Target, a cysteine-rich CPCC domain-containing protein from Deinococcus: MTEEEKRACRVCGLLDPPPYFPYGEDGFSWDFDICDCCGVMHGYEDITVEGARAYRQQWLAAGGVWQHPSSQPPPEQWDLQQQLSHIPTPFK

Starting binder, a 124-residue nanobody numbered sequentially along the chain: QVQLQESGGGLVQAGDSLRLSCAASGRTVSSIPMGWFRQAPGKEREFVAGINRGDGNTHYADFVKGRFTISRDNVKNTVYLQMNSLKPEDTAVYYCAAYDPPDDYDEYDVDEYWGQGTQVTVSS

Predicted complex (target, then binder):
């Protein structure tokens, strides 16, 4: 897993600025913080591949909308497909 | 294979304390991430507290910060949840969870293990 992949939300691909690693640098030291984009808790439903994919499927079926814009607003040029491309390869 | 057994739940009054225990086998509690979750009737299961493997960094849901403490005892191979200043809204079944990382460096999928749960009931 690349350094960029280690920074990405495993559900929606959100990349926060470094040095933030929601799952730790080892991939198994998750911080239980809420992803502002998809709403998943890092370390709950997104720690298994099946769980991350199931959460993503549900979030996309509901429209793939940014869940917590008051906490972190979407980037001005936010593109859902571009963000999804950042999902770490094992979790796609 | 990891096995988890919770204990220590019961019926208590608001303001009381309880300590939940999660006895583990199959892996040492310091070698895997572990946590406590709870589920009240008609509600989704929610995160309560977590403890990372190795360094033992702890994490708490906002609603329990300051009242609950997660800890582990490597000799007894047990994880605890100390619950102080209990409120009726803490009434739930409390579950212990463990996550067994794969041995393969290129594998990131974990095996999830859950205990049977222990009931905590807080009356006013």
């Amino acid at each position: 897993m690349t350094e960029e992949e280690k920074r990405a939300c495993r559900v929606c691909g959100l990349l926060d600025p470094p040095p933030y690693f929601p799952y730790g640098e080892d991939g198994f030291s998750w911080d239980f913080d809420i992803c502002d984009c998809c709403g998943v808790m890092h370390g709950y439903e997104d720690i298994t591949v099946e769980g991350a994919r199931a959460y993503r499927q549900q979030w996309l079926a509901a429209g793939g909308v940014w869940q917590h814009p008051s906490s972190q607003p979407p980037p001005e040029q936010w593109d859902l497909q571009q963000q999804l491309s950042h999902i770490p390869t094992p979790f796609k | 294979q990891v096995q988890l057994q919770e204990s220590g739940g019961g019926l208590v009054q608001a303001g009381d304390s309880l300590r939940l225990s999660c006895a583990a086998s199959g892996r040492t509690v310091s070698s895997i991430p572990m946590g406590w979750f709870r589920q009240a009737p008609g509600k989704e299961r929610e995160f309560v507290a977590g403890i990372n493997r190795g360094d033992g960094n702890t994490h708490y849901a906002d609603f329990v910060k300051g009242r609950f403490t997660i800890s582990r005892d490597n000799v007894k191979n047990t994880v605890y949840l100390q619950m102080n200043s209990l409120k009726p809204e803490d009434t739930a079944v409390y579950y212990c969870a463990a996550y067994d990382p794969p041995d393969d460096y290129d594998e990131y999928d974990v095996d999830e293990y859950w205990g049977q749960g222990t009931q905590v009931t807080v009356s006013s």

The site on the target comprised a loop from D26 to D31, strand residues F32 and M41, loop residues G43, Y44 and T48, and helical I47 and V49, together with M1, R10, P90 and F91. The binder's CDR3 lay against target F28, W30 and I47 to V49, its CDR2 followed D26 to F32, and its framework met F32, M41 and Y44.

All structures and effects described here were computed, and none was confirmed by experiment. Each variant was made from and compared with the template, the best design up to that point.

## Variant 1: D109->Y and E112->Q

In CDR3, D109 touched target T48 and V49 and hydrogen-bonded to the V49 backbone, while E112 rested against T48. Together, the edits were a large predicted loss for binding. The variant could not be placed reliably on the target, and the pairing left each edit's share unresolved.

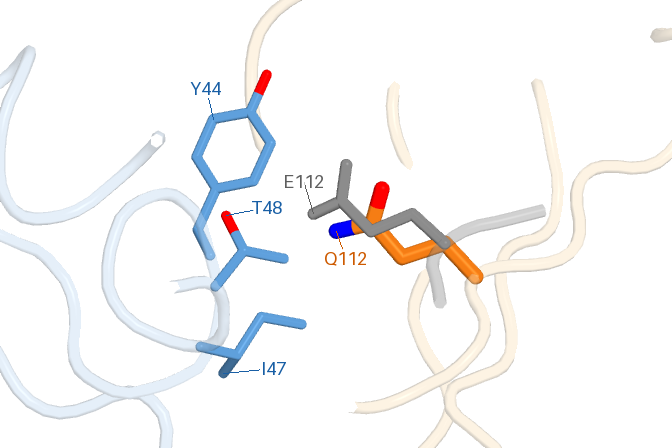
Binder edit E112->Q near target Y44, I47 and T48, with the old side chain gray, the new one orange and target residues blue. Throughout, dashed lines are the polar contacts of just the one model drawn; the text follows the consensus of the predictions, so the two can differ.

## Variant 2: D109->Y

The D109->Y edit was made alone, replacing the side chain at target T48 and V49. This variant was predicted to be a far weaker binder than the template. Its position was again uncertain, so tyrosine sufficed for the loss, probably because a large ring could not reproduce aspartate's short backbone hydrogen bond.

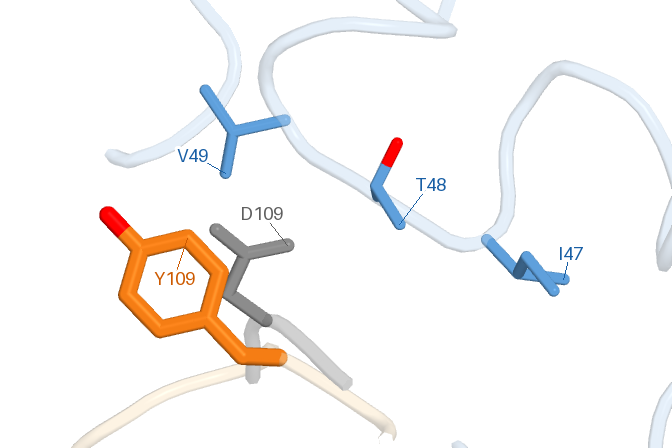
Binder edit D109->Y beside target I47, T48 and V49.

## Variant 3: N52->Q and E112->L

N52 in CDR2 lay against target S29, and E112 against T48. With both edits introduced, predicted binding improved, and the variant became the template. Q52 kept S29 and added a hydrogen bond to the W30 backbone, whereas L112 had no consistent partner.

Elsewhere, binder Y99 gained contact with F32 and a hydrogen bond to the G43 backbone, and binder W114 met Y44. Binder R45 lost its backbone hydrogen bond to Y44, and R53 left F28. Glutamine's longer reach may have helped, as may removing a negative charge near an acidic target, but neither edit was isolated.

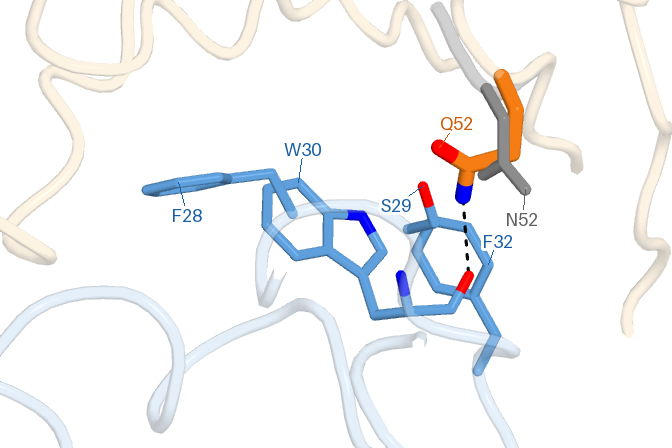
Binder edit N52->Q beside target S29, W30 and F32.

## Variant 4: H59->Y

In the template, CDR2 residue H59 touched target D31 and F32 and hydrogen-bonded to the D31 backbone. H59->Y was a predicted gain for binding and was carried forward. Tyrosine retained both neighbors without the hydrogen bond, and binder D109 regained contact with T48. The larger ring may have covered F32 better in this setting.

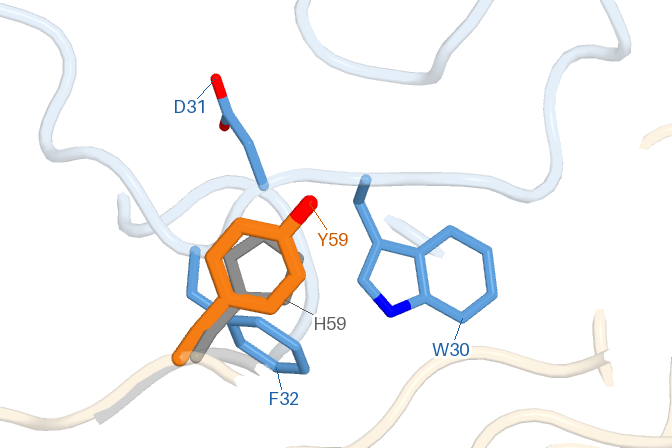
Binder edit H59->Y beside target W30, D31 and F32.

## Variant 5: D109->H

D109 held target T48 and V49, including the V49 backbone. The D109->H variant was computed to bind more weakly than the template. Histidine made no lasting contact, and the backbone-to-backbone hydrogen bond between binder V110 and target I47 disappeared. Aspartate therefore seemed to position its neighbor as well as itself.

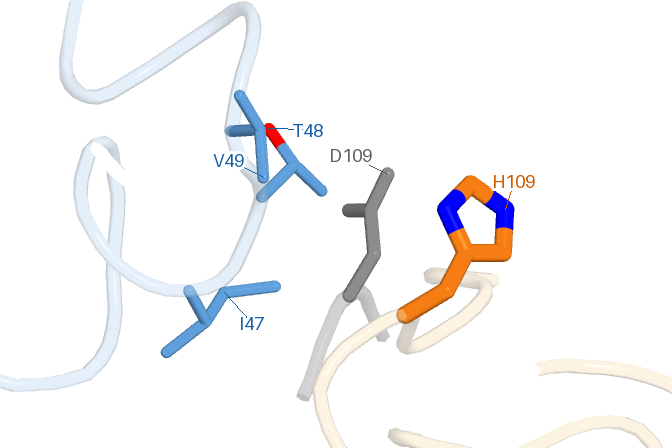
Binder edit D109->H beside target I47, T48 and V49.

## Variant 6: Y108->F

Y108 in CDR3 sat among target M1, F28 and F91. When Y108->F removed its hydroxyl, predicted binding weakened. The ring kept M1 and F91 but exchanged F28 for P90. The hydroxyl may have helped orient the ring toward F28, although no hydrogen bond to the target had been evident.

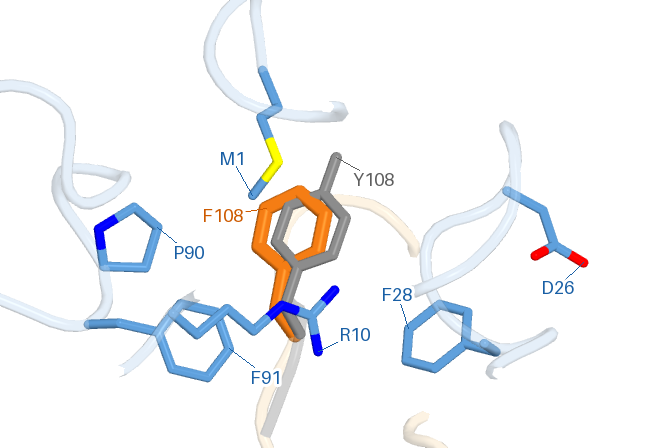
Binder edit Y108->F among target M1, F28, P90 and F91.

## Variant 7: G50->E and Y108->F

G50 in CDR2 only grazed target F32, and Y108 touched M1, F28 and F91. The pair was a large loss for predicted binding, and no dependable complex emerged. Because Y108->F alone had cost less, G50->E probably added damage by forcing a charged side chain into the space beside F32.

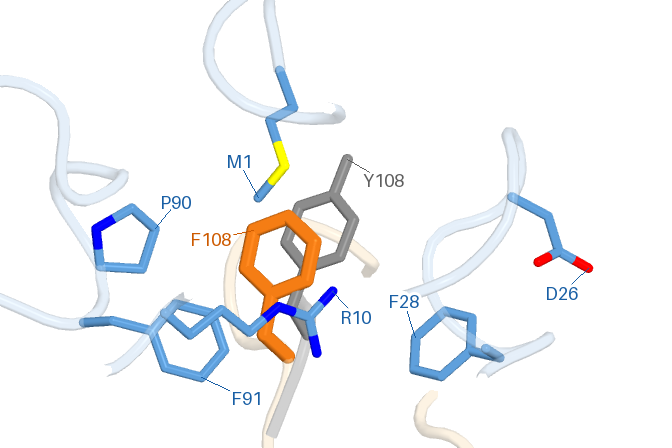
Binder edit Y108->F, one of the pair, among target M1, F28, P90 and F91.

## Variant 8: Y99->R

Y99 in CDR3 contacted target W30, F32 and I47 and hydrogen-bonded to the G43 backbone. The Y99->R variant was by far the weaker binder in the prediction. Its placement was unresolved, but a flexible, charged side chain was probably a poor substitute for a ring among these hydrophobic residues.

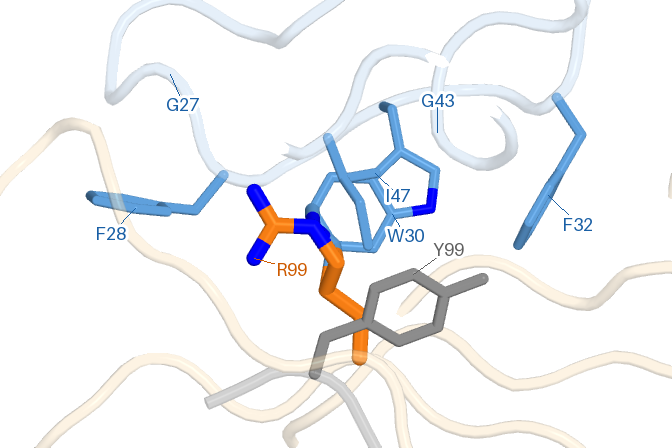
Binder edit Y99->R among target W30, F32, G43 and I47.

## Variant 9: L112->P

L112 made only marginal contact with target I47. With L112->P, computed binding weakened sharply. Proline brushed T48, and binder Y99 lost F32. Since leucine had offered little direct contact, the likelier cause was proline's rigid backbone and missing amide hydrogen disturbing the base of CDR3.

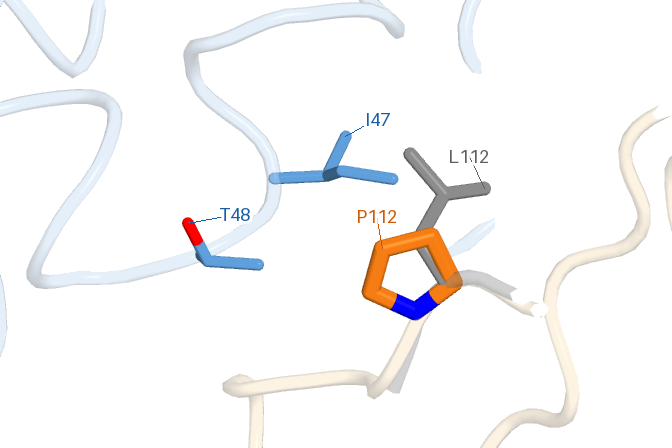
Binder edit L112->P near target I47 and T48.

## Variant 10: P102->V

P102 in CDR3 rested on target F28. P102->V was a predicted loss for binding. Valine did not stay in contact with the target, binder Y99 lost F32, and binder V110 lost both W30 and its backbone bond to I47. These scattered changes suggested that proline maintained the loop's shape.

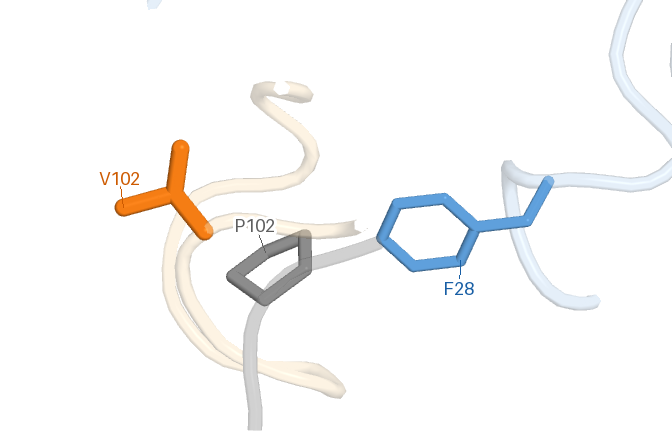
Binder edit P102->V beside target F28.

## Variant 11: Q52->S and P102->Y

Q52 touched target S29 and bonded to the W30 backbone, while P102 met F28. The doubly edited variant was predicted to bind far more weakly, and its orientation could not be established. Serine may have been too short to reach W30, and tyrosine may have disrupted CDR3, but their effects could not be separated.

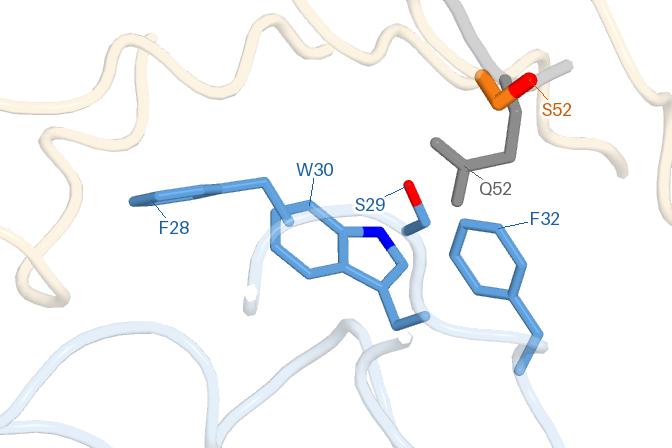
Binder edit Q52->S beside target S29, W30 and F32.

## Variant 12: L112->I

L112, at the fringe of target I47, was replaced by its isomer. With L112->I, modelled binding weakened. Isoleucine nevertheless contacted both I47 and T48, so the contacts did not explain the result. Branching close to the backbone may have suited the base of the loop less well.

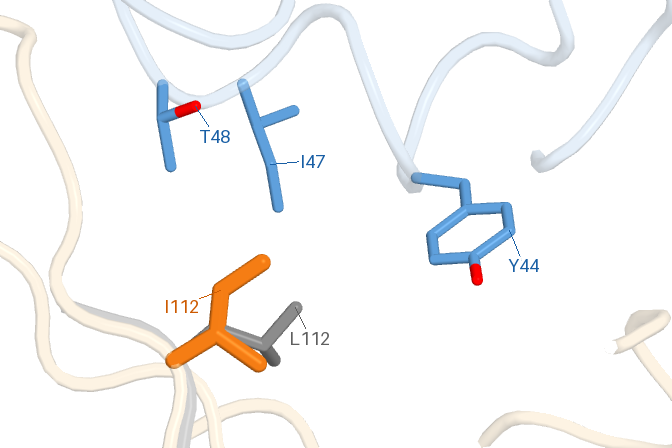
Binder edit L112->I near target Y44, I47 and T48.

## Variant 13: Y99->K

Y99 bridged target W30, F32, I47 and the G43 backbone. Y99->K was a large predicted loss for binding, leaving no credible arrangement of the complex. As with arginine, complementing the target's overall negative charge apparently could not compensate for losing the ring in a hydrophobic setting.

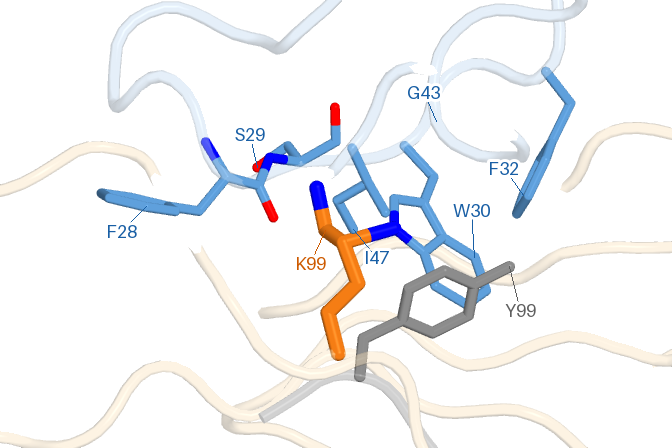
Binder edit Y99->K among target W30, F32, G43 and I47.

## Variant 14: E107->P

E107 in CDR3 lay just within reach of target F28. The E107->P variant was the weaker binder by prediction. Proline contacted M1, G27 and F28, while binder Y99 gained contact with G43 and Y108 with P88. However, binder D109 lost T48, V49 and its hydrogen bond, which appeared to outweigh the additions.

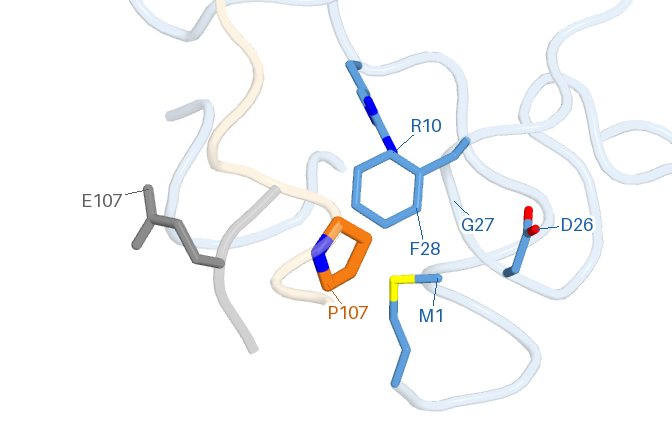
Binder edit E107->P near target M1, G27 and F28, with the old binder laid onto the new pose.

## Variant 15: Q52->M

Q52 lay against target S29 and hydrogen-bonded to the W30 backbone. When Q52->M was introduced, predicted binding improved, and this variant became the template. Methionine gave up the hydrogen bond but contacted S29, W30 and F32. A flexible, nonpolar side chain of similar length probably suited the two aromatic residues better than an amide.

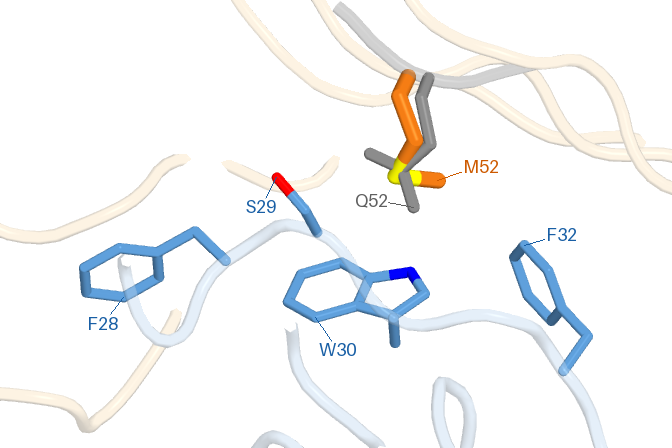
Binder edit Q52->M beside target S29, W30 and F32.

## Variant 16: Y59->H

Y59, against target D31 and F32, was returned to the original histidine. The edit was predicted to be roughly neutral for binding, and the template kept tyrosine. H59 touched both residues and restored the D31 backbone hydrogen bond, and binder R53 regained F28. Tyrosine's earlier advantage may thus have depended on context, such as the residue at binder position 52.

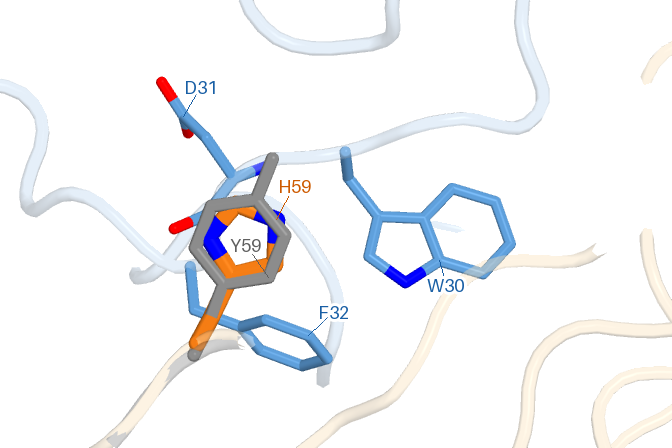
Binder edit Y59->H beside target W30, D31 and F32.

## Variant 17: Y99->R

Y99->R was repeated in the M52 template, where Y99 still engaged target W30, F32, I47 and G43. The variant was computed to be a much weaker binder and could not be positioned with confidence. The additional hydrophobic contact from M52 evidently did not make the tyrosine dispensable.

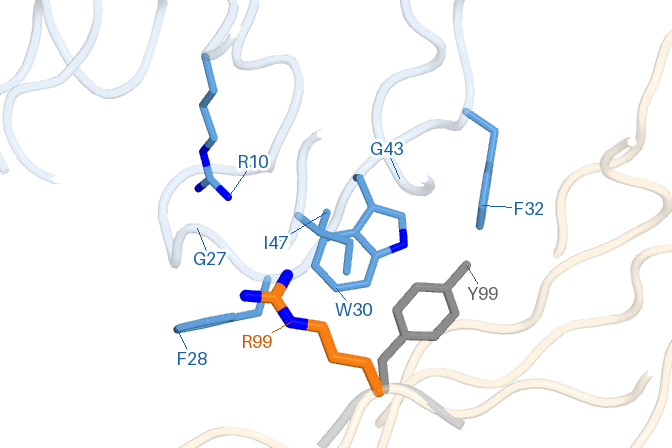
Binder edit Y99->R among target W30, F32, G43 and I47, with the variant laid onto the earlier design's pose.

## Variant 18: D109->L

D109 now touched target V49 and hydrogen-bonded to its backbone. With D109->L, predicted binding weakened. Leucine only skimmed V49, binder Y108 traded F28 for P90, Y99 lost F32, and V110 lost its backbone bond to I47. Like tyrosine and histidine, leucine apparently could not replace aspartate's anchoring hydrogen bond, even beside a nonpolar target residue.

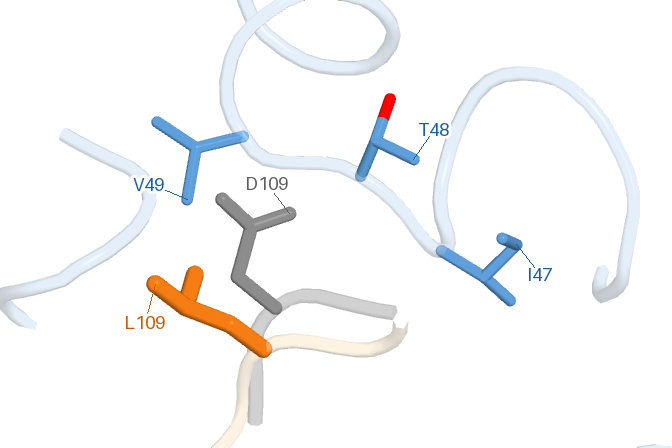
Binder edit D109->L beside target I47, T48 and V49.

## Variant 19: R53->M

R53 in CDR2 formed a salt bridge with target D26. R53->M was a loss for predicted binding. Methionine made only faint contact with D26 and F28, although binder L112 gained Y44. The missing charge pair was the most likely cause.

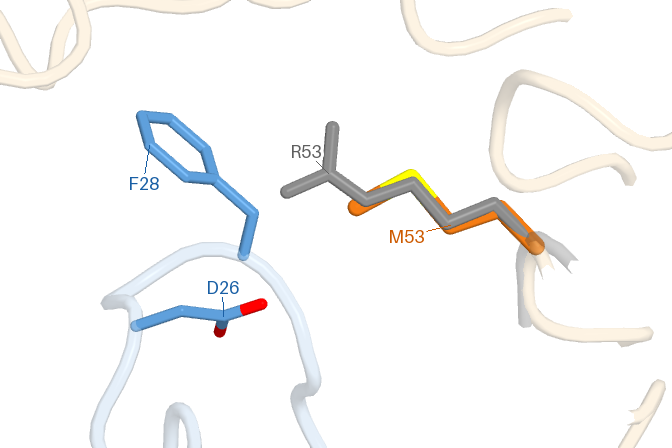
Binder edit R53->M beside target D26 and F28.

## Final design

The best design was variant 15, which carried N52->M, H59->Y and E112->L. It was predicted to bind far better than the starting nanobody, with a confidently modelled interface.

Final sequence: QVQLQESGGGLVQAGDSLRLSCAASGRTVSSIPMGWFRQAPGKEREFVAGIMRGDGNTYYADFVKGRFTISRDNVKNTVYLQMNSLKPEDTAVYYCAAYDPPDDYDEYDVDLYWGQGTQVTVSS

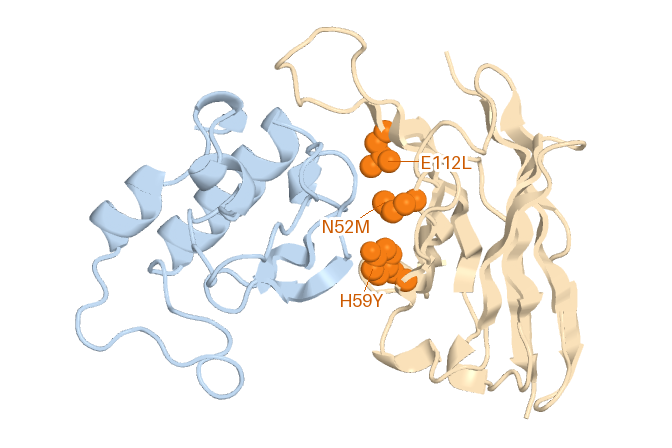
The final complex, with the target pale blue, the binder pale orange and side chains that differ from the start as orange spheres.

## What the predictions favored

The predictions favored aromatic and nonpolar side chains over target F28, W30, F32 and I47. Binder Y99 was central, with M52 covering W30 and F32, and P102 and Y108 meeting F28. Position 59 accepted tyrosine or histidine once M52 was present. Leucine was preferred to isoleucine or proline at 112, though its benefit over glutamate was never isolated. Binder P33, F37, F47, P101, V110 and W114 also supplied contacts but were not varied.

Two polar anchors were favored: a short hydrogen-bond acceptor, D109, at the target V49 backbone, and a positive side chain, R53, opposite target D26. The predictions argued against positive charge at 99, replacing D109 or P102, removing the Y108 hydroxyl, placing proline at 107 or 112, and probably glutamate at 50. Extra local contact was not rewarded when it came at the expense of CDR3's hold on target I47 to V49.